# Ranked variants of a nanobody designed against a fungal rhodanese domain-containing protein

The target was a rhodanese domain-containing protein from fungi.

Target sequence: MAVRYILPDELASIIKSDRVPWKDYCVVDVRDDDWHGGNIKGAHNSPSHGFLLKVDELVKDTKHVPLVIFHCALSQVRGPKAARIYAETRSLLQAEGEDIPHEILILRGGFSDFQAKFRDDPQLVENWDAEVWAAEWAI

Starting nanobody, numbered sequentially along the chain: EVQLVESGGGLVQPGGSLTLSCAASGFTVGINDMAWYRQAPGKKRELVAFIDDDGEKNYMDSVKGRFTISRDNAKNSVYLQMNSLRAEDTAVYYCAALIESLGHFSWGQGTLVTVSS

The predicted pose of the binder on its target:
Amino acid sequence: MAVRYILPDELASIIKSDRVPWKDYCVVDVRDDDWHGGNIKGAHNSPSHGFLLKVDELVKDTKHVPLVIFHCALSQVRGPKAARIYAETRSLLQAEGEDIPHEILILRGGFSDFQAKFRDDPQLVENWDAEVWAAEWAI
Amino acid sequence: EVQLVESGGGLVQPGGSLTLSCAASGFTVGINDMAWYRQAPGKKRELVAFIDDDGEKNYMDSVKGRFTISRDNAKNSVYLQMNSLRAEDTAVYYCAALIESLGHFSWGQGTLVTVSS
């Protein structure tokens, strides 16, 4: 299965479900110095700069996780690239053991769209900072 | 058709140097991430170095200061300059490309580097 997109509402449903982070799903935020203004509840930051050097460890830590969701600020460049690197690496490493059925997903619209919709819900977004988004919106 | 052809491997003594070359066809090297991986006997394939589409270079810790990745866009080629070689650098070296339009790695067939006295 190739990498596909997931919508903000779909991810919100997963987070609010009985699914357990790092067992049933994992959200990987690949923002770099722009890792600010909040994050998706429970997201793991794996910066896109140097991601290829770190991805083997991420695969080992998530080899038992069936849903792995990547995003950056907008999910146009860094998020999709990281997801594709992860997918290829997970396939390369599975020769040591059997991989489970899984999906590798990209959050459409990135954190920008997700926070715009869910910034007031602490089950979904944490550390939200209005000052950051006022400045980034002006750009 | 995408192809990656490595060359330049061989037998070298500890402390010696080798330059590996990777000639690419079917895609443009300069706009894609290019990497060198290696696989020693009994070990998994591991990343050695990569150069991204912006030209930024990254290395695994054990080769920093000894290996240099570079590219020549006019020849559509990528190189790995290996200096101060050690026995633990013995491996088959693979050129790899992450081609965005394909969404997966493309691999060469590998070139053997043996570091032995």

All structures and binding outcomes described here were predicted computationally, and none was measured.

## 1. Phe50 to Leu

The nanobody's Phe50, in CDR2, rested against the target's helical residues Leu52 and Leu53 and was mutated to Leu. Relative to the starting design, the mutation weakened the predicted association. No reliable binding pose was obtained, but the smaller side chain probably covered the two leucines less well than the ring.

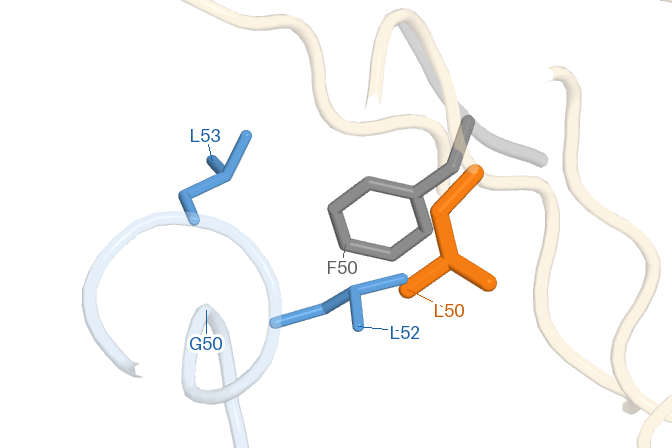
Phe50 to Leu beside target Gly50, Leu52 and Leu53, with the old side chain in gray, the new one in orange and target residues in blue. The close-ups each come from a single predicted structure, whose polar contacts are dashed; the description keeps to bonds found in a majority of the models.

## 2. Gly103 to Pro

Gly103 in CDR3, which only grazed target Arg84, was replaced by Pro. The mutation was predicted to strengthen binding greatly, and this design became the running best. Pro103 itself still made little contact, but the backbones of nanobody Ile99 and Leu102 gained hydrogen bonds to Arg84, and His104 gained one to target Glu88. Proline restricts the backbone where glycine leaves it flexible, so it probably held the loop in a shape suited to these bonds.

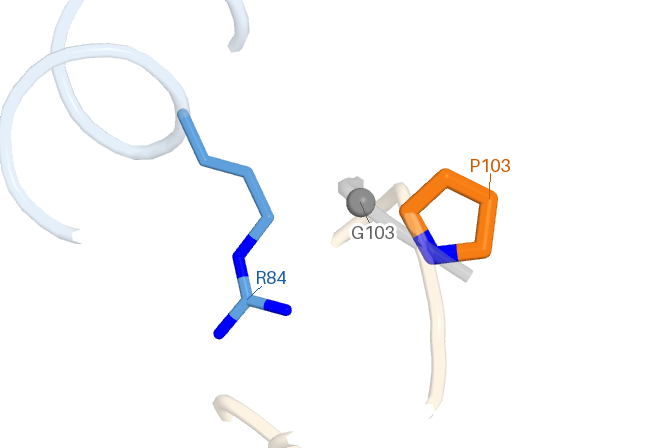
Gly103 to Pro, with target Arg84.

## 3. Asp33 to Arg

Asp33 in CDR1 formed a salt bridge with target Lys81 and was changed to Arg. With this mutation, the target was expected to be held far more weakly. The complex could not be modelled with confidence. The likely cause was charge reversal, which would put a bulky positive group opposite the lysine.

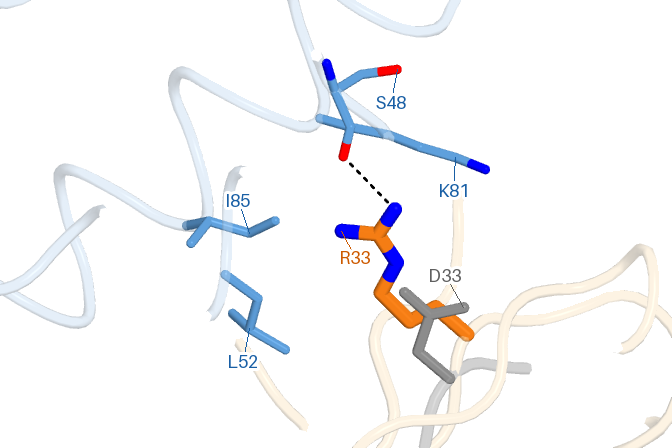
Asp33 to Arg, with target Ser48, Leu52, Lys81 and Ile85.

## 4. Phe105 to Met

Phe105 in CDR3, which lay against Ile85 and Glu88 on a target helix, was mutated to Met. The predicted effect on binding, judged against the running best, was a large reduction. No dependable pose emerged, although a flexible chain would plausibly be a poor substitute for the broad, rigid face of the ring.

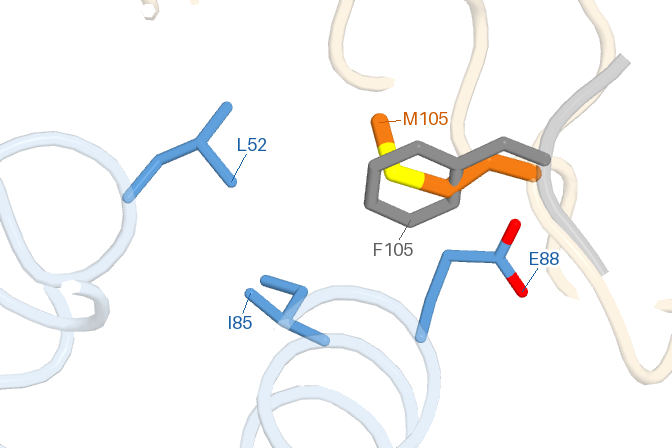
Phe105 to Met, with target Leu52, Ile85 and Glu88.

## 5. Glu100 to Trp

Glu100 in CDR3, whose backbone was hydrogen-bonded to target Arg84, was replaced by Trp. Relative to the running best, this weakened the modelled association. The backbone bond persisted, so the contacts did not explain the result. Removing a negative charge near the arginine may have contributed.

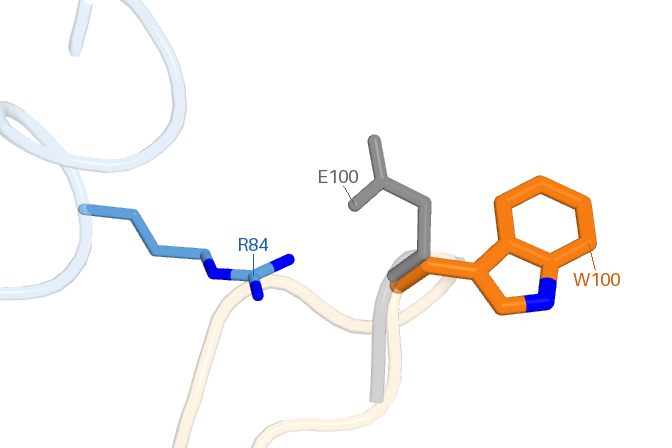
Glu100 to Trp, with target Arg84.

## 6. Asn58 to Met

Asn58 in CDR2 contacted target Leu53 and was changed to Met. The mutation strengthened predicted binding and joined Pro103 in the running best. Met58 lay against the target's loop residues His49 and Gly50. A longer, nonpolar side chain probably suited this surface beside the leucines better than a short amide.

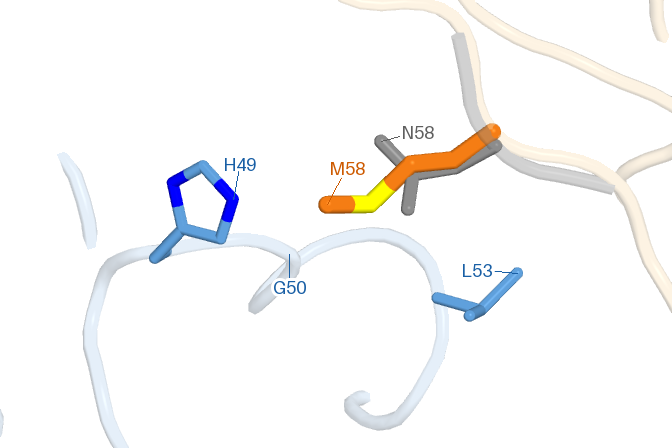
Asn58 to Met, with target His49, Gly50 and Leu53.

## 7. Phe105 to Tyr

Nanobody Phe105, now touching target Leu52 as well as Ile85 and Glu88, was mutated to Tyr. Were this mutation adopted, the target would be held much more weakly, according to the prediction. Tyr105 contacted Glu88 and made a backbone hydrogen bond to it, but lost Leu52 and Ile85. In CDR2, Phe50 parted from target Leu53, and Met58 from His49 and Gly50. The added hydroxyl may have been hard to bury among nonpolar residues, shifting the nanobody.

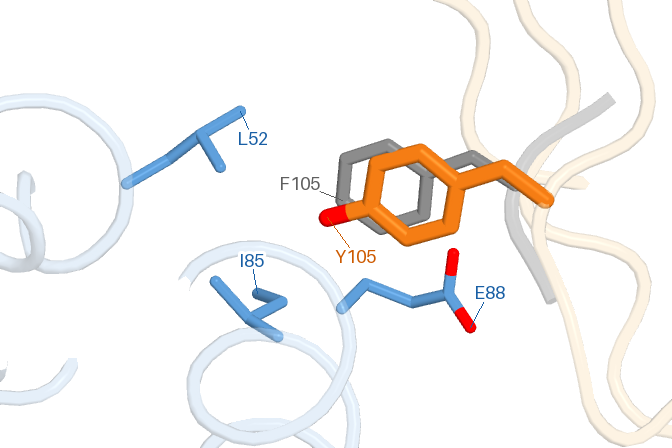
Phe105 to Tyr, with target Leu52, Ile85 and Glu88.

## 8. His104 to Trp

His104 in CDR3, which touched target Met1 and hydrogen-bonded to Glu88, was replaced by Trp. Against the running best, the computed effect was a reduction in binding. Trp104 only brushed those two residues, and the hydrogen bond was gone. The larger ring probably could not present a donor to the carboxylate in the same geometry.

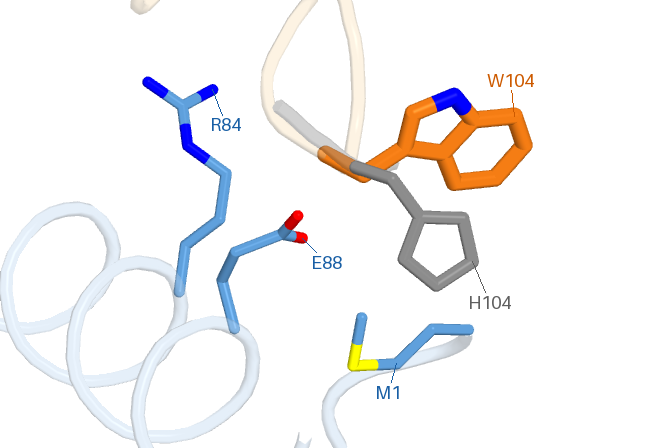
His104 to Trp, with target Met1, Arg84 and Glu88.

## 9. Pro103 to Leu

Pro103 in CDR3, in marginal contact with target Met1 and Arg84, was changed to Leu. Compared with the running best, the mutation greatly weakened the predicted association. Leu103 settled against Met1, while nanobody Phe105 lost its contact with target Leu52. As with glycine, the result suggested that proline's backbone constraint mattered more here than direct contact.

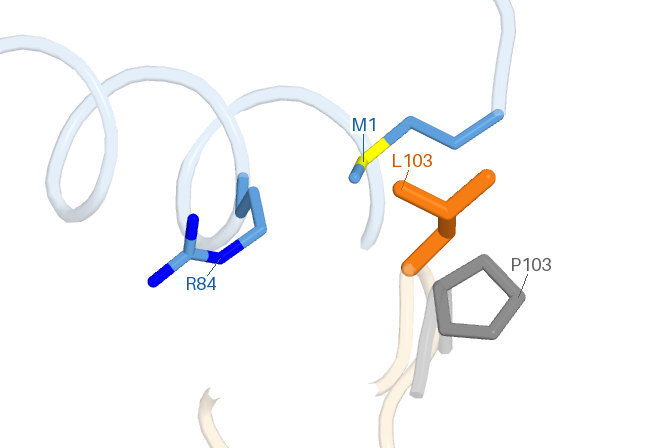
Pro103 to Leu, with target Met1 and Arg84.

## 10. Met58 to Thr

Met58 in CDR2, which lay against target His49 and Gly50, was mutated to Thr. This was computed to weaken binding sharply. Thr58 touched target Leu53 instead, while nanobody Phe50 lost Leu53 and Phe105 lost Leu52. Like Asn, Thr is short and polar, and it apparently could not reach the target loop.

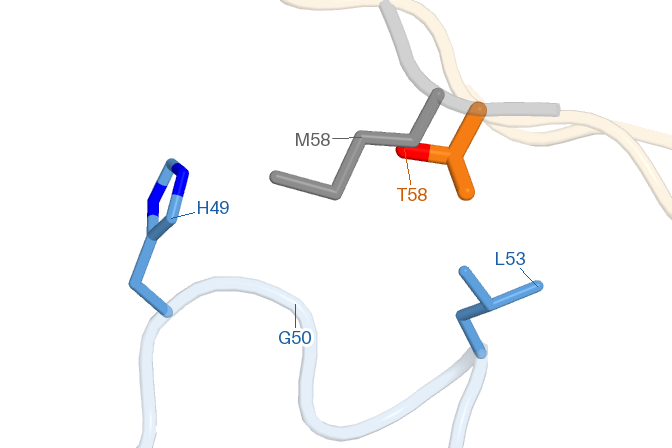
Met58 to Thr, with target His49, Gly50 and Leu53.

## 11. Leu102 to Ile

Leu102 in CDR3 made a backbone hydrogen bond to target Arg84 and was replaced by Ile. With Ile in place, a weaker hold on the target was predicted. The backbone bond survived, but nanobody His104 lost its bond to target Glu88, and Phe105 its contact with Leu52. Branching closer to the backbone may have disturbed the neighbouring part of the loop.

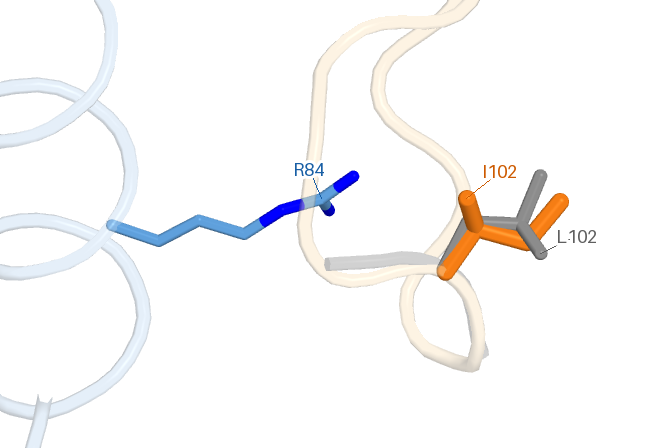
Leu102 to Ile, with target Arg84.

## 12. Lys57 to Pro

Lys57 in CDR2, which had no persistent contact with the target, was changed to Pro. The predicted effect, judged against the running best, was an improvement in binding, and Pro57 was carried forward with Met58 and Pro103. Pro57 made no lasting contact either, and nanobody Lys44 and Phe105 lost their packing against target Leu93 and Leu52, respectively. The contacts thus did not account for the gain, though proline may have steadied the backbone next to Met58.

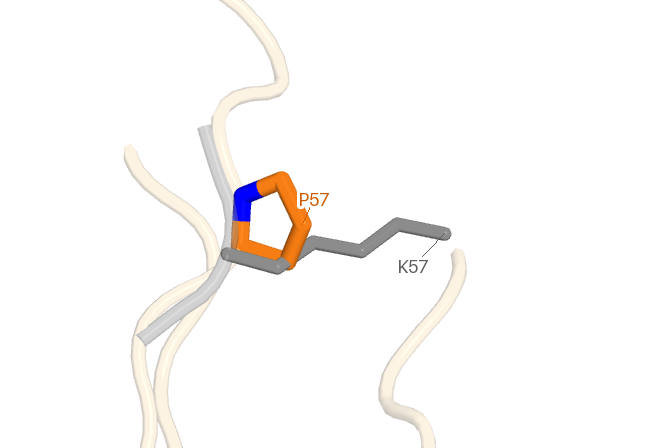
Lys57 to Pro, with no target residue close enough to be drawn.

## 13. Asp33 to Gln

Asp33, the CDR1 salt-bridge partner of target Lys81, was mutated to Gln. Relative to the running best, the mutation weakened the computed association. Gln33 only skimmed target Lys81 and Ile85, although nanobody Lys44 regained target Leu93 and Phe50 picked up target Gly50. Together with the Arg variant, this pointed to a need for negative charge opposite Lys81.

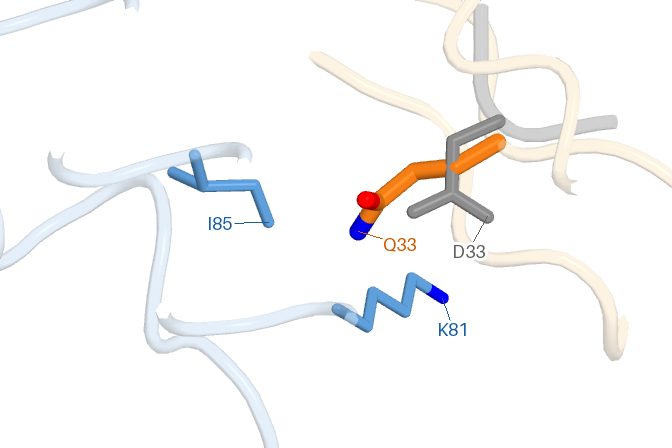
Asp33 to Gln, with target Lys81 and Ile85.

## 14. Phe105 to Met

Nanobody Phe105, in contact with target Ile85 and Glu88, was again changed to Met, this time alongside Pro57 and Met58. The mutation was predicted to weaken binding greatly. Met105 kept Glu88 but lost Ile85. Tyr had also lost Ile85, suggesting that covering this isoleucine was a central role of the phenyl ring.

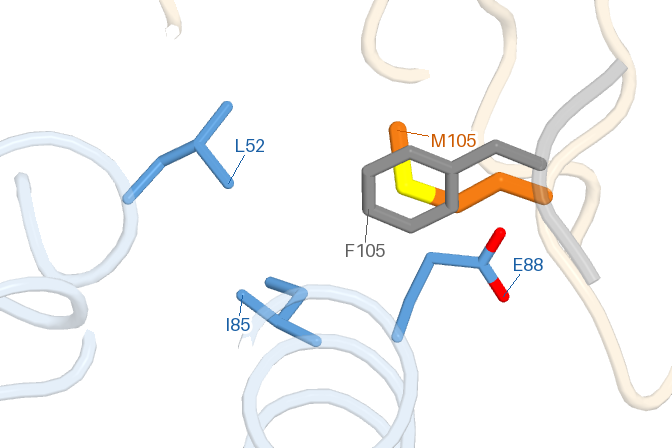
Phe105 to Met, with target Leu52, Ile85 and Glu88.

## 15. Ile99 to Gln

Ile99 in CDR3, hydrogen-bonded through its backbone to target Arg84, was replaced by Gln. With this mutation, the target was expected to be held about as tightly as before, and Ile was retained. Gln99 preserved the bond, and nanobody Lys44 regained target Leu93. The position appeared to contribute mainly through its backbone.

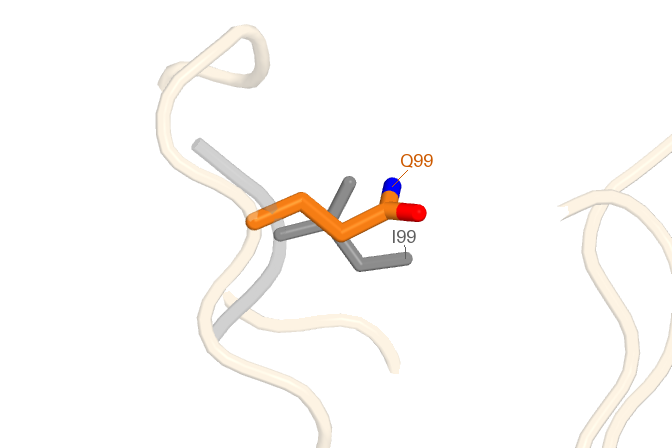
Ile99 to Gln, with no target residue close enough to be drawn.

## 16. Tyr59 to Asp

Tyr59 in CDR2, which made only glancing contact with target Leu53, was mutated to Asp. Judged against the running best, the modelled effect was a reduction in binding. Asp59 was similarly peripheral, and nanobody Lys44 regained target Leu93, so the contacts offered no clear explanation. A charge near the leucine, or loss of the ring's support for CDR2, may have been unfavourable.

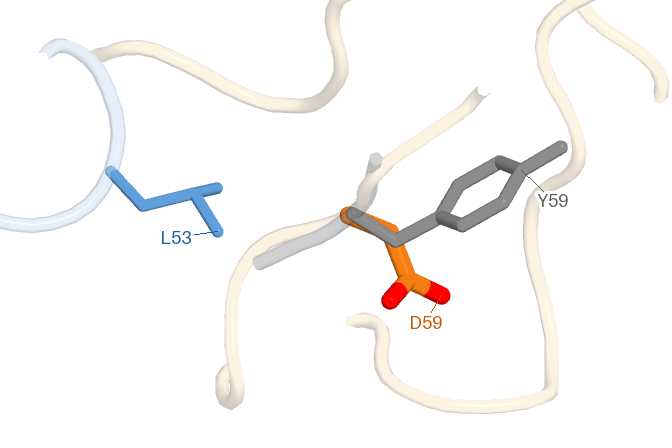
Tyr59 to Asp, with target Leu53.

## Final design and target preferences

Design 12 ranked best overall, carrying Lys57 to Pro, Asn58 to Met and Gly103 to Pro. It was predicted to bind far better than the starting nanobody, and its interface was modelled with moderate confidence.

Final sequence: EVQLVESGGGLVQPGGSLTLSCAASGFTVGINDMAWYRQAPGKKRELVAFIDDDGEPMYMDSVKGRFTISRDNAKNSVYLQMNSLRAEDTAVYYCAALIESLPHFSWGQGTLVTVSS

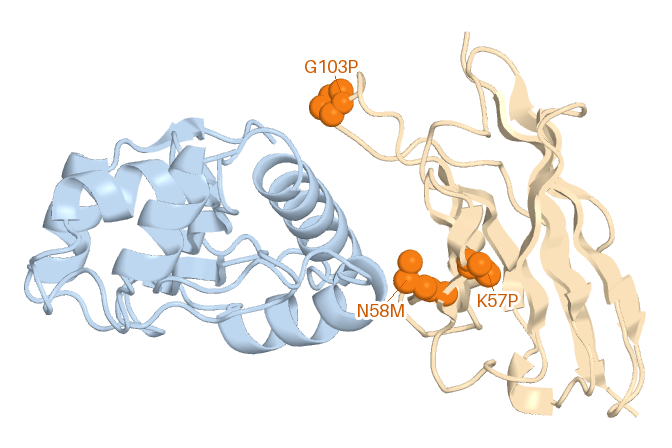
The whole final complex, with the target in pale blue, the nanobody in pale orange and the side chains that differ from the start as orange spheres.

The predictions favoured nonpolar side chains over two target surfaces. At Leu52 and Leu53, nanobody Leu47 and Phe50 covered both residues, Met60 touched Leu53, and Met58 spanned Leu53 and His49 in the final model. On the second surface, nanobody Leu98 and Phe105 covered target Ile85, and Trp107 covered Leu92. Among the residues tested, Phe was preferred at nanobody positions 50 and 105, and the long, nonpolar Met at 58.

The favoured polar pairings were an acidic Asp33 opposite target Lys81 and His104 opposite target Glu88, with the backbones of Ile99, Glu100 and Leu102 engaging target Arg84. Nanobody Glu56 and Lys44, neither of which was varied, hydrogen-bonded to target His49 and the Gln94 backbone, respectively. Prolines at 57 and 103 were favoured despite little direct contact, probably because they constrained the loops.

The predictions argued against neutralizing or reversing the charge at 33, replacing Phe105 with Met or Tyr, placing smaller residues at 50 or 58, and giving up Pro103. They also disfavoured Trp at 100 or 104, Ile at 102 and Asp at 59.